# An antibody Fv against a Ferroglobus insertion element protein

The surface that this antibody covered on its target, an insertion element protein from Ferroglobus, was mostly helical. It centred on a short turn between two helices and extended onto a neighbouring helix, presenting valines among arginines and a glutamate. All structures and binding effects described here were computed, so however plausible they seem, they remain unmeasured predictions.

Target sequence: MMCPHCKSIKTVKMGCYHTKSGERRQRYKCKNCGRTFVLNPIKPRNYPEEFKEMVVKAVVREGVGVRQASRIFKLSPNTVTAWVREFSKKRPEK

Starting Fv: VH: QVQLQESGPGLVKPSETLSLTCTVSGGSIDLYFYSWIRQPPGKGLEWIGYINFYGYTRYNPSLRSRVTISVDTSKNQFSLKLSSVTAADTAVYYCARRRLLDDEPDEIRYIWGQGTMVTVSS VL: DIQMTQSPSSLSASVGDRVTITCQASQDIDDDLNWYQQKPGKAPKLLIYDADILQTGVPSRFSGSGSGTDFTFTISSLQPEDIATYYCQQNFNGTRTFGLGTKVDIK

Co-folded model of the target and the binder:
């Protein structure tokens, strides 16, 4: 396994951790530079603005319920609610 | 306490435009859909369309060519216009409010006005 | 265009009876179905949304079930105040369609 920091192949497995979503991730340590890293790191929480807009428009324009949007878009209901509230604080396009 | 009240003429002549207003009192119009629904005497309910607080509309396909729904946020009002009416448009007309969000589990999700009878007659 | 077929059109039952009303959608609507109660001279009242969720303040004798195309509304023990017409309504993809209604009377 190649270290992403120094490109050395001198790496070892170093236990696992669990993400907030419950996914198990393998950690590694580079023996060359001493840094730790993961393969396939946790996906960023920054969703594309286009995706957020699509979710919000489904609720605000099409009347898709929060529970239904959560299932369709595979988001927590709290995330859907937060995005709709964030949208309502901004001025809508005229 | 939020209340919805329909208002407008109770009698409309054939071929003219039916025009109704729904006034929302006791609350904000933000984060809701506002719908018009009608019920001919002795018959079932028919959805006409809705508008959201930003002015976005959806209409029943069978009525779309004759329906306009609008909102006046400064007056907490939304309106229905139905053009080219016939006797088939005689009905009780209701306005209704639906929540967009469900983060208040004890809040009533739908609130209806009392309805207003509109008769289309020569 | 989604059509809702509601059955029966009317029924009579005794106080304490179990009442069952069905609704069939012309296409899969997931769980996007509401049930309304309308008493004579009154506006409709939401009882159940998303097929099986009881609106706050609605008595527990009312229930709903189903998904896809076939939906059921049940009153577990009919009470005199339940005399009304009941409507299903689909809420799928931004359109709305009501069933024709079921009139429930006490025998």
């Amino acid at each position: 396994m190649m270290c992403p920091h120094c490109k050395s192949i001198k790496t070892v497995k170093m236990g696992c951790y669990h993400t907030k979503s419950g996914e198990r991730r393998q950690r590694y340590k580079c023996k060359n530079c001493g840094r730790t890293f993961v393969l396939n790191p946790i996906k960023p929480r920054n969703y594309p603005e286009e995706f957020k807009e699509m979710v919000v428009k489904a609720v605000v324009r099409e009347g898709v319920g929060v529970r239904q949007a959560s299932r369709i878009f595979k988001l927590s209901p709290n995330t859907v609610t937060a995005w709709v509230r964030e949208f309502s604080k901004k001025r809508p396009e005229k | 306490q939020v209340q919805l009240q329909e208002s407008g003429p109770g009698l409309v002549k054939p071929s003219e435009t039916l025009s109704l207003t729904c006034t929302v009192s006791g609350g904000s119009i933000d984060l809701y859909f506002y719908s018009w629904i009608r019920q001919p005497p002795g018959k079932g309910l028919e959805w006409i369309g809705y508008i959201n607080f930003y002015g976005y509309t959806r209409y029943n396909p069978s009525l779309r060519s004759r329906v306009t729904i609008s909102v006046d946020t400064s007056k907490n009002q939304f309106s229905l216009k139905l053009s080219s009416v016939t006797a088939a448009d005689t009905a009780v007309y209701y306005c209704a409010r639906r929540r967009l969000l469900d983060d208040e589990p004890d809040e009533i999700r739908y609130i209806w006005g009392q309805g207003t009878m509109v008769t289309v007659s020569s | 265009d989604i059509q809702m077929t509601q059955s029966p059109s009317s029924l009579s039952a005794s106080v304490g009876d179990r009442v069952t009303i069905t609704c069939q959608a012309s296409q899969d609507i997931d769980d996007d179905l509401n049930w309304y109660q309308q008493k004579p001279g009154k506006a409709p009242k939401l009882l159940i949304y998303d097929a099986d969720i009881l609106q706050t303040g609605v008595p527990s004798r009312f229930s709903g079930s189903g998904s896809g195309t076939d939906f059921t509304f049940t009153i577990s023990s009919l009470q005199p105040e339940d005399i009304a017409t009941y409507y299903c309504q689909q809420n799928f993809n931004g359109t709305r369609t009501f069933g024709l209604g079921t009139k429930v009377d006490i025998k």

Binder residues carry H: for the heavy chain or L: for the light chain, and target residues have no prefix. Numbering is sequential along each chain and follows no antibody scheme. Each variant was made from, and compared with, the best design so far, called the template.

## The heavy-chain loops around V60 and V66

H:F33K put a lysine in CDR-H1, where the phenylalanine had rested against V60, R61 and G63. The variant ranked about the same, and the starting design remained the template. The lysine complex could not be placed reliably, so the structure offered no explanation for this tolerance.

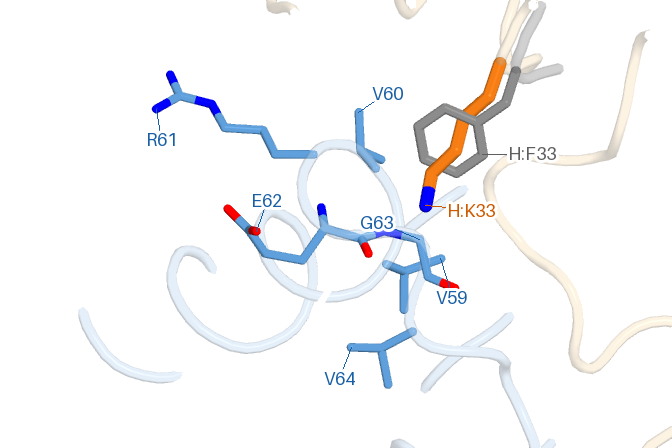
H:F33K overlaid on the template's pose near V60, R61 and G63, with the old side chain gray, the new one orange and target residues blue. Dashes in these pictures mark polar contacts in a single prediction; the text goes by what most predictions agree on, which may be fewer bonds.

In CDR-H3, H:D102Y replaced an aspartate that only grazed V66 and R67. Predicted affinity fell. The variant's binding geometry was uncertain, but a small acid may have suited the neighbourhood of R67 better than a bulky neutral ring.

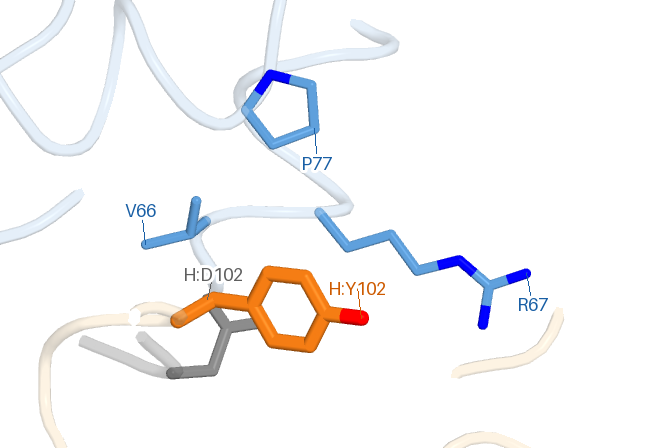
H:D102Y beside target V66, R67 and P77.

H:L100K, in the same loop, exchanged the leucine lying against V60 for lysine. This variant ranked worse. No dependable pose emerged, although bringing a charge up to a valine would be expected to cost hydration without supplying a polar partner.

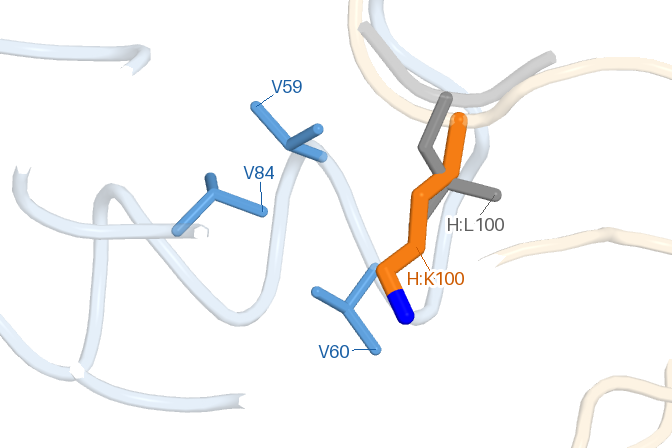
H:L100K overlaid on the template's pose, with target V59, V60 and V84.

## CDR-L3 and the turn

L:N93Y introduced a tyrosine where the asparagine had made only glancing contact with E62. The mutation was predicted to strengthen binding, and the variant became the template. The ring lay against E62 and V64, probably covering surface that the shorter amide could not reach. Elsewhere, H:D102 settled against V66 and L:D32 lost its hydrogen bond to Q68.

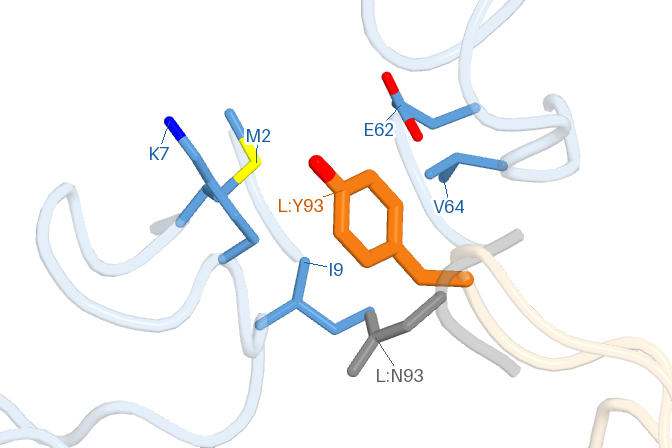
L:N93Y with target M2, K7, I9, E62 and V64, the earlier binder overlaid on the new pose.

L:Y93Q swapped that tyrosine, with its contacts to E62 and V64, for glutamine. Predicted affinity fell sharply, so tyrosine stayed. The new contacts could not be assigned with confidence, but with both amides ranking below tyrosine, a broad aromatic face seemed to matter more here than hydrogen-bonding capacity.

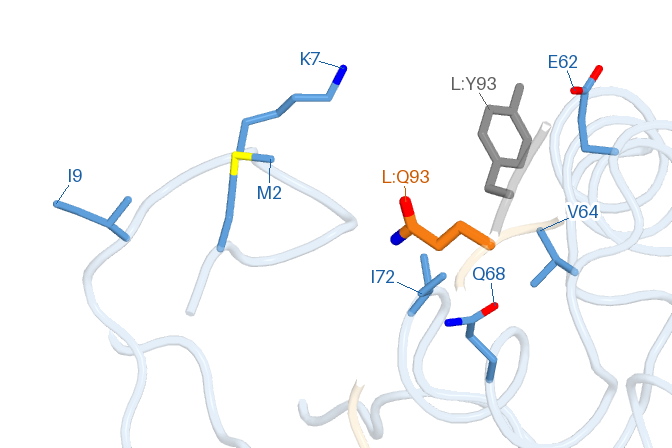
L:Y93Q among target residues including E62, V64, Q68 and I72.

## CDR-H3 and the valine pair

H:L100I changed the leucine touching V60 to its isomer. The variant ranked better and was carried forward as the template. Isoleucine touched V59 as well as V60, suggesting that branching nearer the backbone fitted this patch better while preserving the nonpolar character that lysine had lacked. H:F53 also gained contact with F87, and H:Y54 a hydrogen bond to R61. L:D32 traded packing against Q68 for a hydrogen bond, while L:D50 lost a salt bridge to R67.

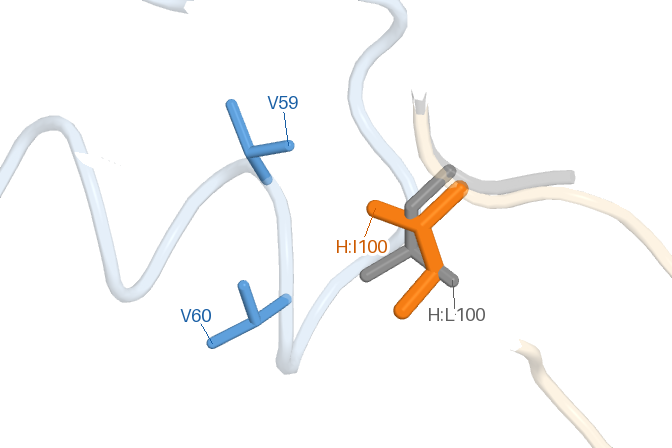
H:L100I next to target V59 and V60.

## The light-chain flank

L:R96T removed a CDR-L3 arginine that had no persistent contact with the target. It was predicted to be harmless but no improvement, and was not kept. Threonine found no steady partner either, which probably explained the indifference. H:R58 gained a hydrogen bond to the E62 backbone, while H:F33 lost contact with R61 and L:D31 its salt bridge to R71.

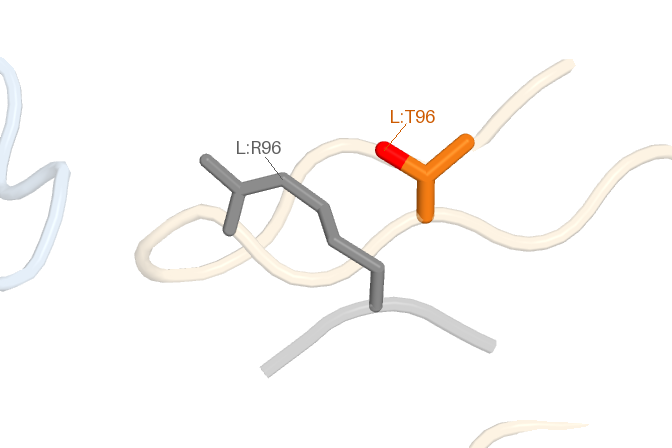
L:R96T, with no target residue near enough to be drawn.

In CDR-L1, L:D32N neutralised an aspartate that was hydrogen-bonded to Q68. Predicted affinity hardly moved, and the template stood. Asparagine made the same bond, so a charge was apparently unnecessary for pairing with this neutral glutamine. Across the interface, H:I100 slipped off V59.

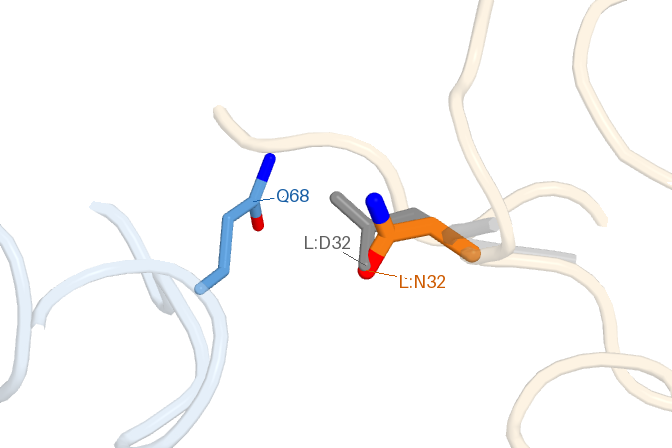
L:D32N beside target Q68.

## CDR-H1 and CDR-H2 at the end of the helix

H:F53Y added a hydroxyl to the CDR-H2 ring that lay against V60, F87 and S88. The variant ranked level with the template and was not adopted. Of those contacts tyrosine retained only V60, and the L:D32 hydrogen bond to Q68 was lost. The ring's contacts with F87 and S88 may therefore have contributed little.

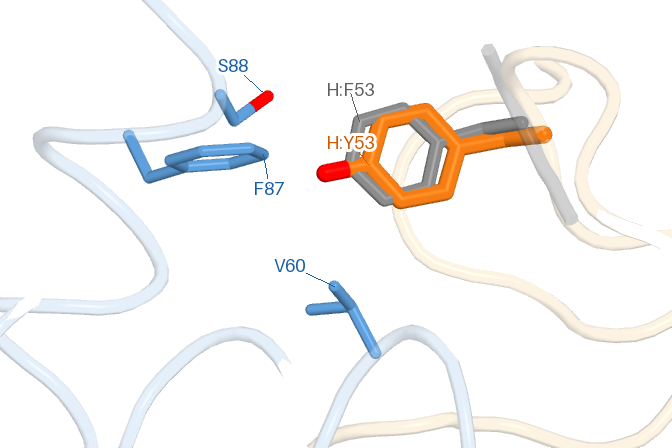
H:F53Y with target V60, F87 and S88.

H:Y56N shortened a side chain that both leaned on R61 and hydrogen-bonded to E62. By the model, this variant was far less likely to bind. Asparagine still touched R61 but made no bond to E62, suggesting that tyrosine's length was needed to serve both. H:F33 also lost R61 and H:F53 lost V60 and F87, which a new bond from H:Y50 to the E62 backbone evidently did not offset.

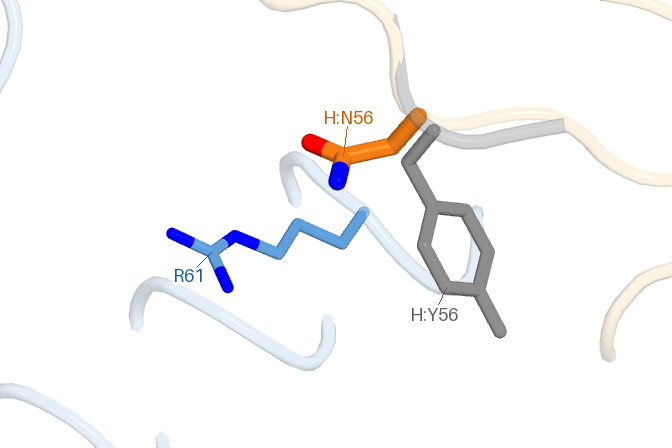
H:Y56N beside target R61, the earlier binder overlaid on the new pose.

H:F33Q placed an amide where the phenylalanine covered V60, R61 and G63. It ranked far worse. Glutamine merely brushed V59 and G63, H:F53 came away from V60 and F87, and H:Y54 lost its bond to R61, although new contacts formed with G63, R67 and R91. Losing the ring probably loosened the neighbouring loop. Polarity alone was an inadequate explanation, since lysine had been tolerated in the starting design.

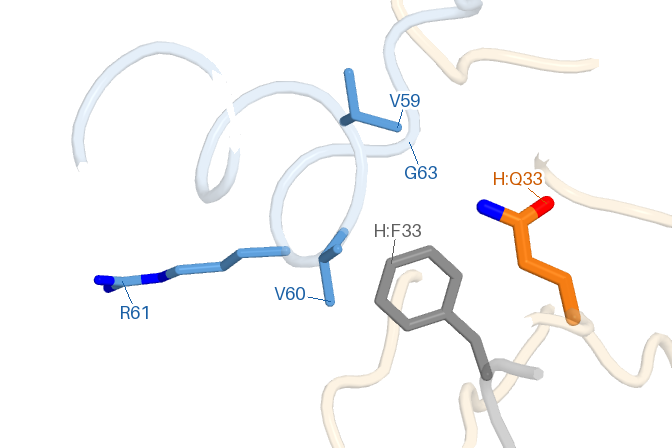
H:F33Q with target V59, V60, R61 and G63.

H:N52V substituted valine for the asparagine that hydrogen-bonded to the backbone of V60. The mutation was predicted to weaken binding greatly. Valine scarcely reached V60, and the neighbouring rings lost interactions with V60 and R61, while H:F53 picked up R91. The likely lesson was that a hydrophobic residue still has a polar backbone, to which a valine side chain cannot hydrogen-bond.

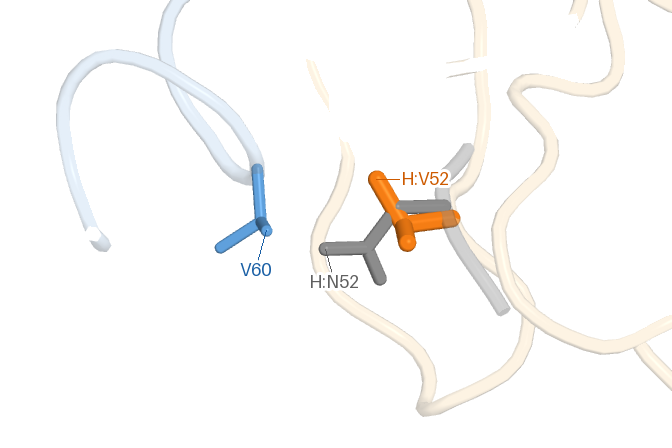
H:N52V beside target V60, the earlier binder overlaid on the new pose.

H:Y50H altered another backbone partner, the tyrosine bonded to the main chain of R61. Predicted affinity dropped. Histidine only skimmed R61, E62 and G63, presumably being too short to reproduce the bond. The pose shifted, with the light chain gaining contacts at R67 and Q68 as H:F33 lost R61 and H:F53 lost V60 and F87.

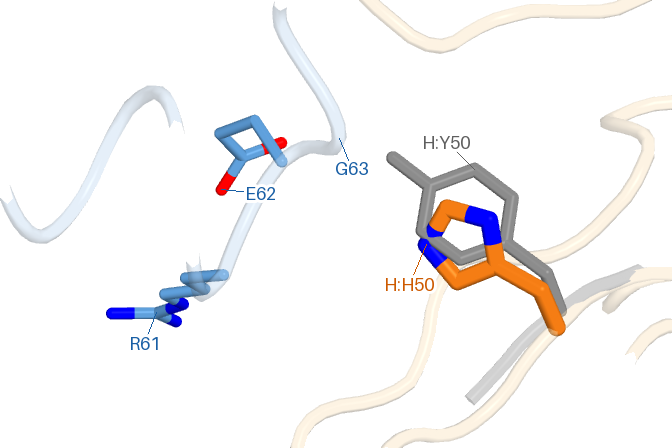
H:Y50H with target R61, E62 and G63, the earlier binder overlaid on the new pose.

## CDR-H3 and the neighbouring helix

H:L101F enlarged the leucine seated against T81, V84 and R85. The change was predicted to be harmful. Yet phenylalanine kept those partners and added V66, and the light chain gained interactions with R67 and Q68. The contacts did not readily explain the result, though the loss of V59 from H:I100 hinted that the ring disturbed its neighbour's fit.

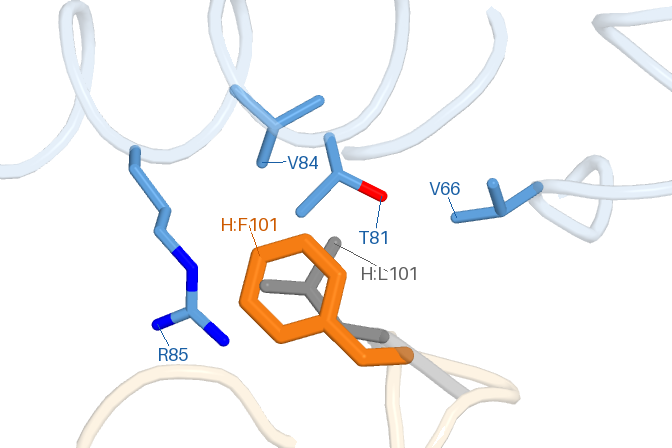
H:L101F among target V66, T81, V84 and R85.

## Around V60 and R61, and outlying positions

H:F53Y + H:Y54D + H:I108E + L:Q55F changed both chains at once. H:F53 had touched V60, F87 and S88, and H:Y54 had lain against V60, F87 and P92 while hydrogen-bonding to R61. Neither H:I108 nor L:Q55 had a lasting target contact. Predicted affinity rose, and the whole set entered the template.

H:Y53 now touched V60 and S88, H:D54 formed a salt bridge with R61, and H:E108 and L:F55 still had no steady partner. H:L31 gained V84 as H:L101 lost R85. Extra negative charge plausibly suited this arginine-rich surface, but no single mutation could be credited. Only H:F53Y had been tried alone, with no clear effect.

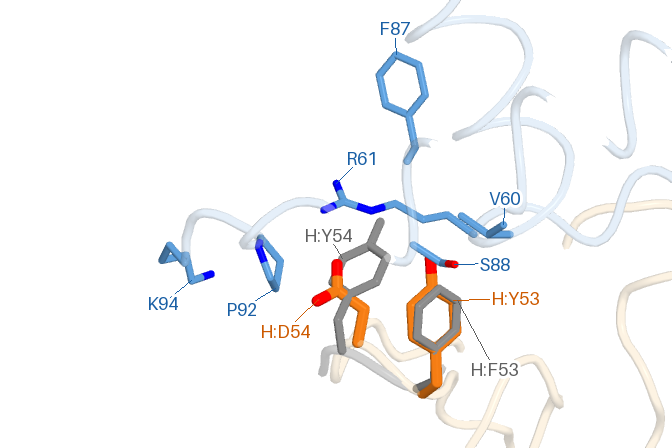
H:F53Y + H:Y54D with target residues including V60, R61, F87 and S88.

H:F33N put a short amide in place of the ring, which in this template sat against V60 and G63. Predicted affinity fell steeply. Asparagine held no stable contact, and H:L31 lost V84. As with glutamine, the amide probably offered too little nonpolar surface to cover the turn, something lysine's longer hydrocarbon stem might have partly supplied in the starting design.

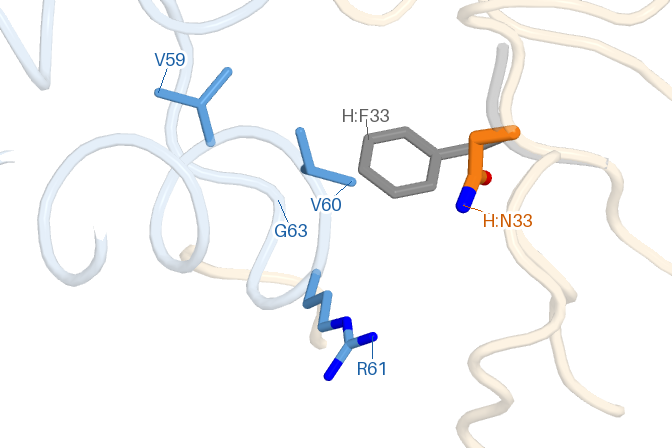
H:F33N with target V59, V60, R61 and G63.

H:Y53L + H:R58F + H:D102H + H:D103L replaced, respectively, the tyrosine against V60 and S88, the arginine paired with E62, the aspartate grazing V66 and R67, and the aspartate paired with R85. The variant ranked far worse and was not kept. Its pose was too uncertain to interpret. Removing the charged partners of E62 and R85 was a plausible cause, but the mutations' effects could not be separated.

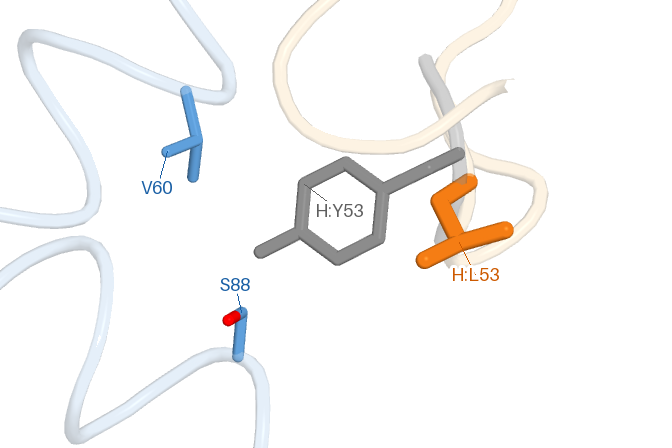
H:Y53L overlaid on the template's pose, with target V60 and S88.

## The whole interface

The best design carried H:F53Y + H:Y54D + H:L100I + H:I108E + L:Q55F + L:N93Y. It ranked far better than the starting Fv, and its interface was predicted with moderate confidence.

Final Fv: VH: QVQLQESGPGLVKPSETLSLTCTVSGGSIDLYFYSWIRQPPGKGLEWIGYINYDGYTRYNPSLRSRVTISVDTSKNQFSLKLSSVTAADTAVYYCARRRILDDEPDEERYIWGQGTMVTVSS VL: DIQMTQSPSSLSASVGDRVTITCQASQDIDDDLNWYQQKPGKAPKLLIYDADILFTGVPSRFSGSGSGTDFTFTISSLQPEDIATYYCQQNFYGTRTFGLGTKVDIK

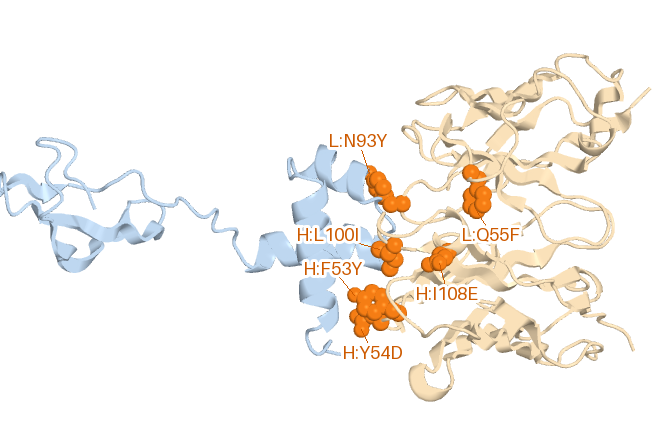
The final complex, with the target pale blue, the binder pale orange and side chains that differ from the start as orange spheres.

The predictions favoured a binder that gripped the target from V59 to V64 with both nonpolar packing and well-placed hydrogen bonds. The packing came from phenylalanine at H:33 over V60 and G63, isoleucine at H:100 against the valine pair, and tyrosine at L:93 across E62 and V64. The hydrogen bonds came from H:Y50 and H:N52 to the target backbone and from H:Y56 to E62. On the neighbouring helix, leucine was preferred to phenylalanine at H:101.

Around that centre, the favoured design matched charges, with H:D54, H:D103 and L:D30 facing R61, R85 and R71, and H:R58 facing E62, although none of these pairs was tested in isolation. There was some latitude at L:32, at L:96, and between phenylalanine and tyrosine at H:53. The predictions argued against amides in place of the rings at H:33, H:56 and L:93, against giving up the backbone hydrogen bonds, and against lysine at H:100 or added aromatic bulk at H:101 and H:102.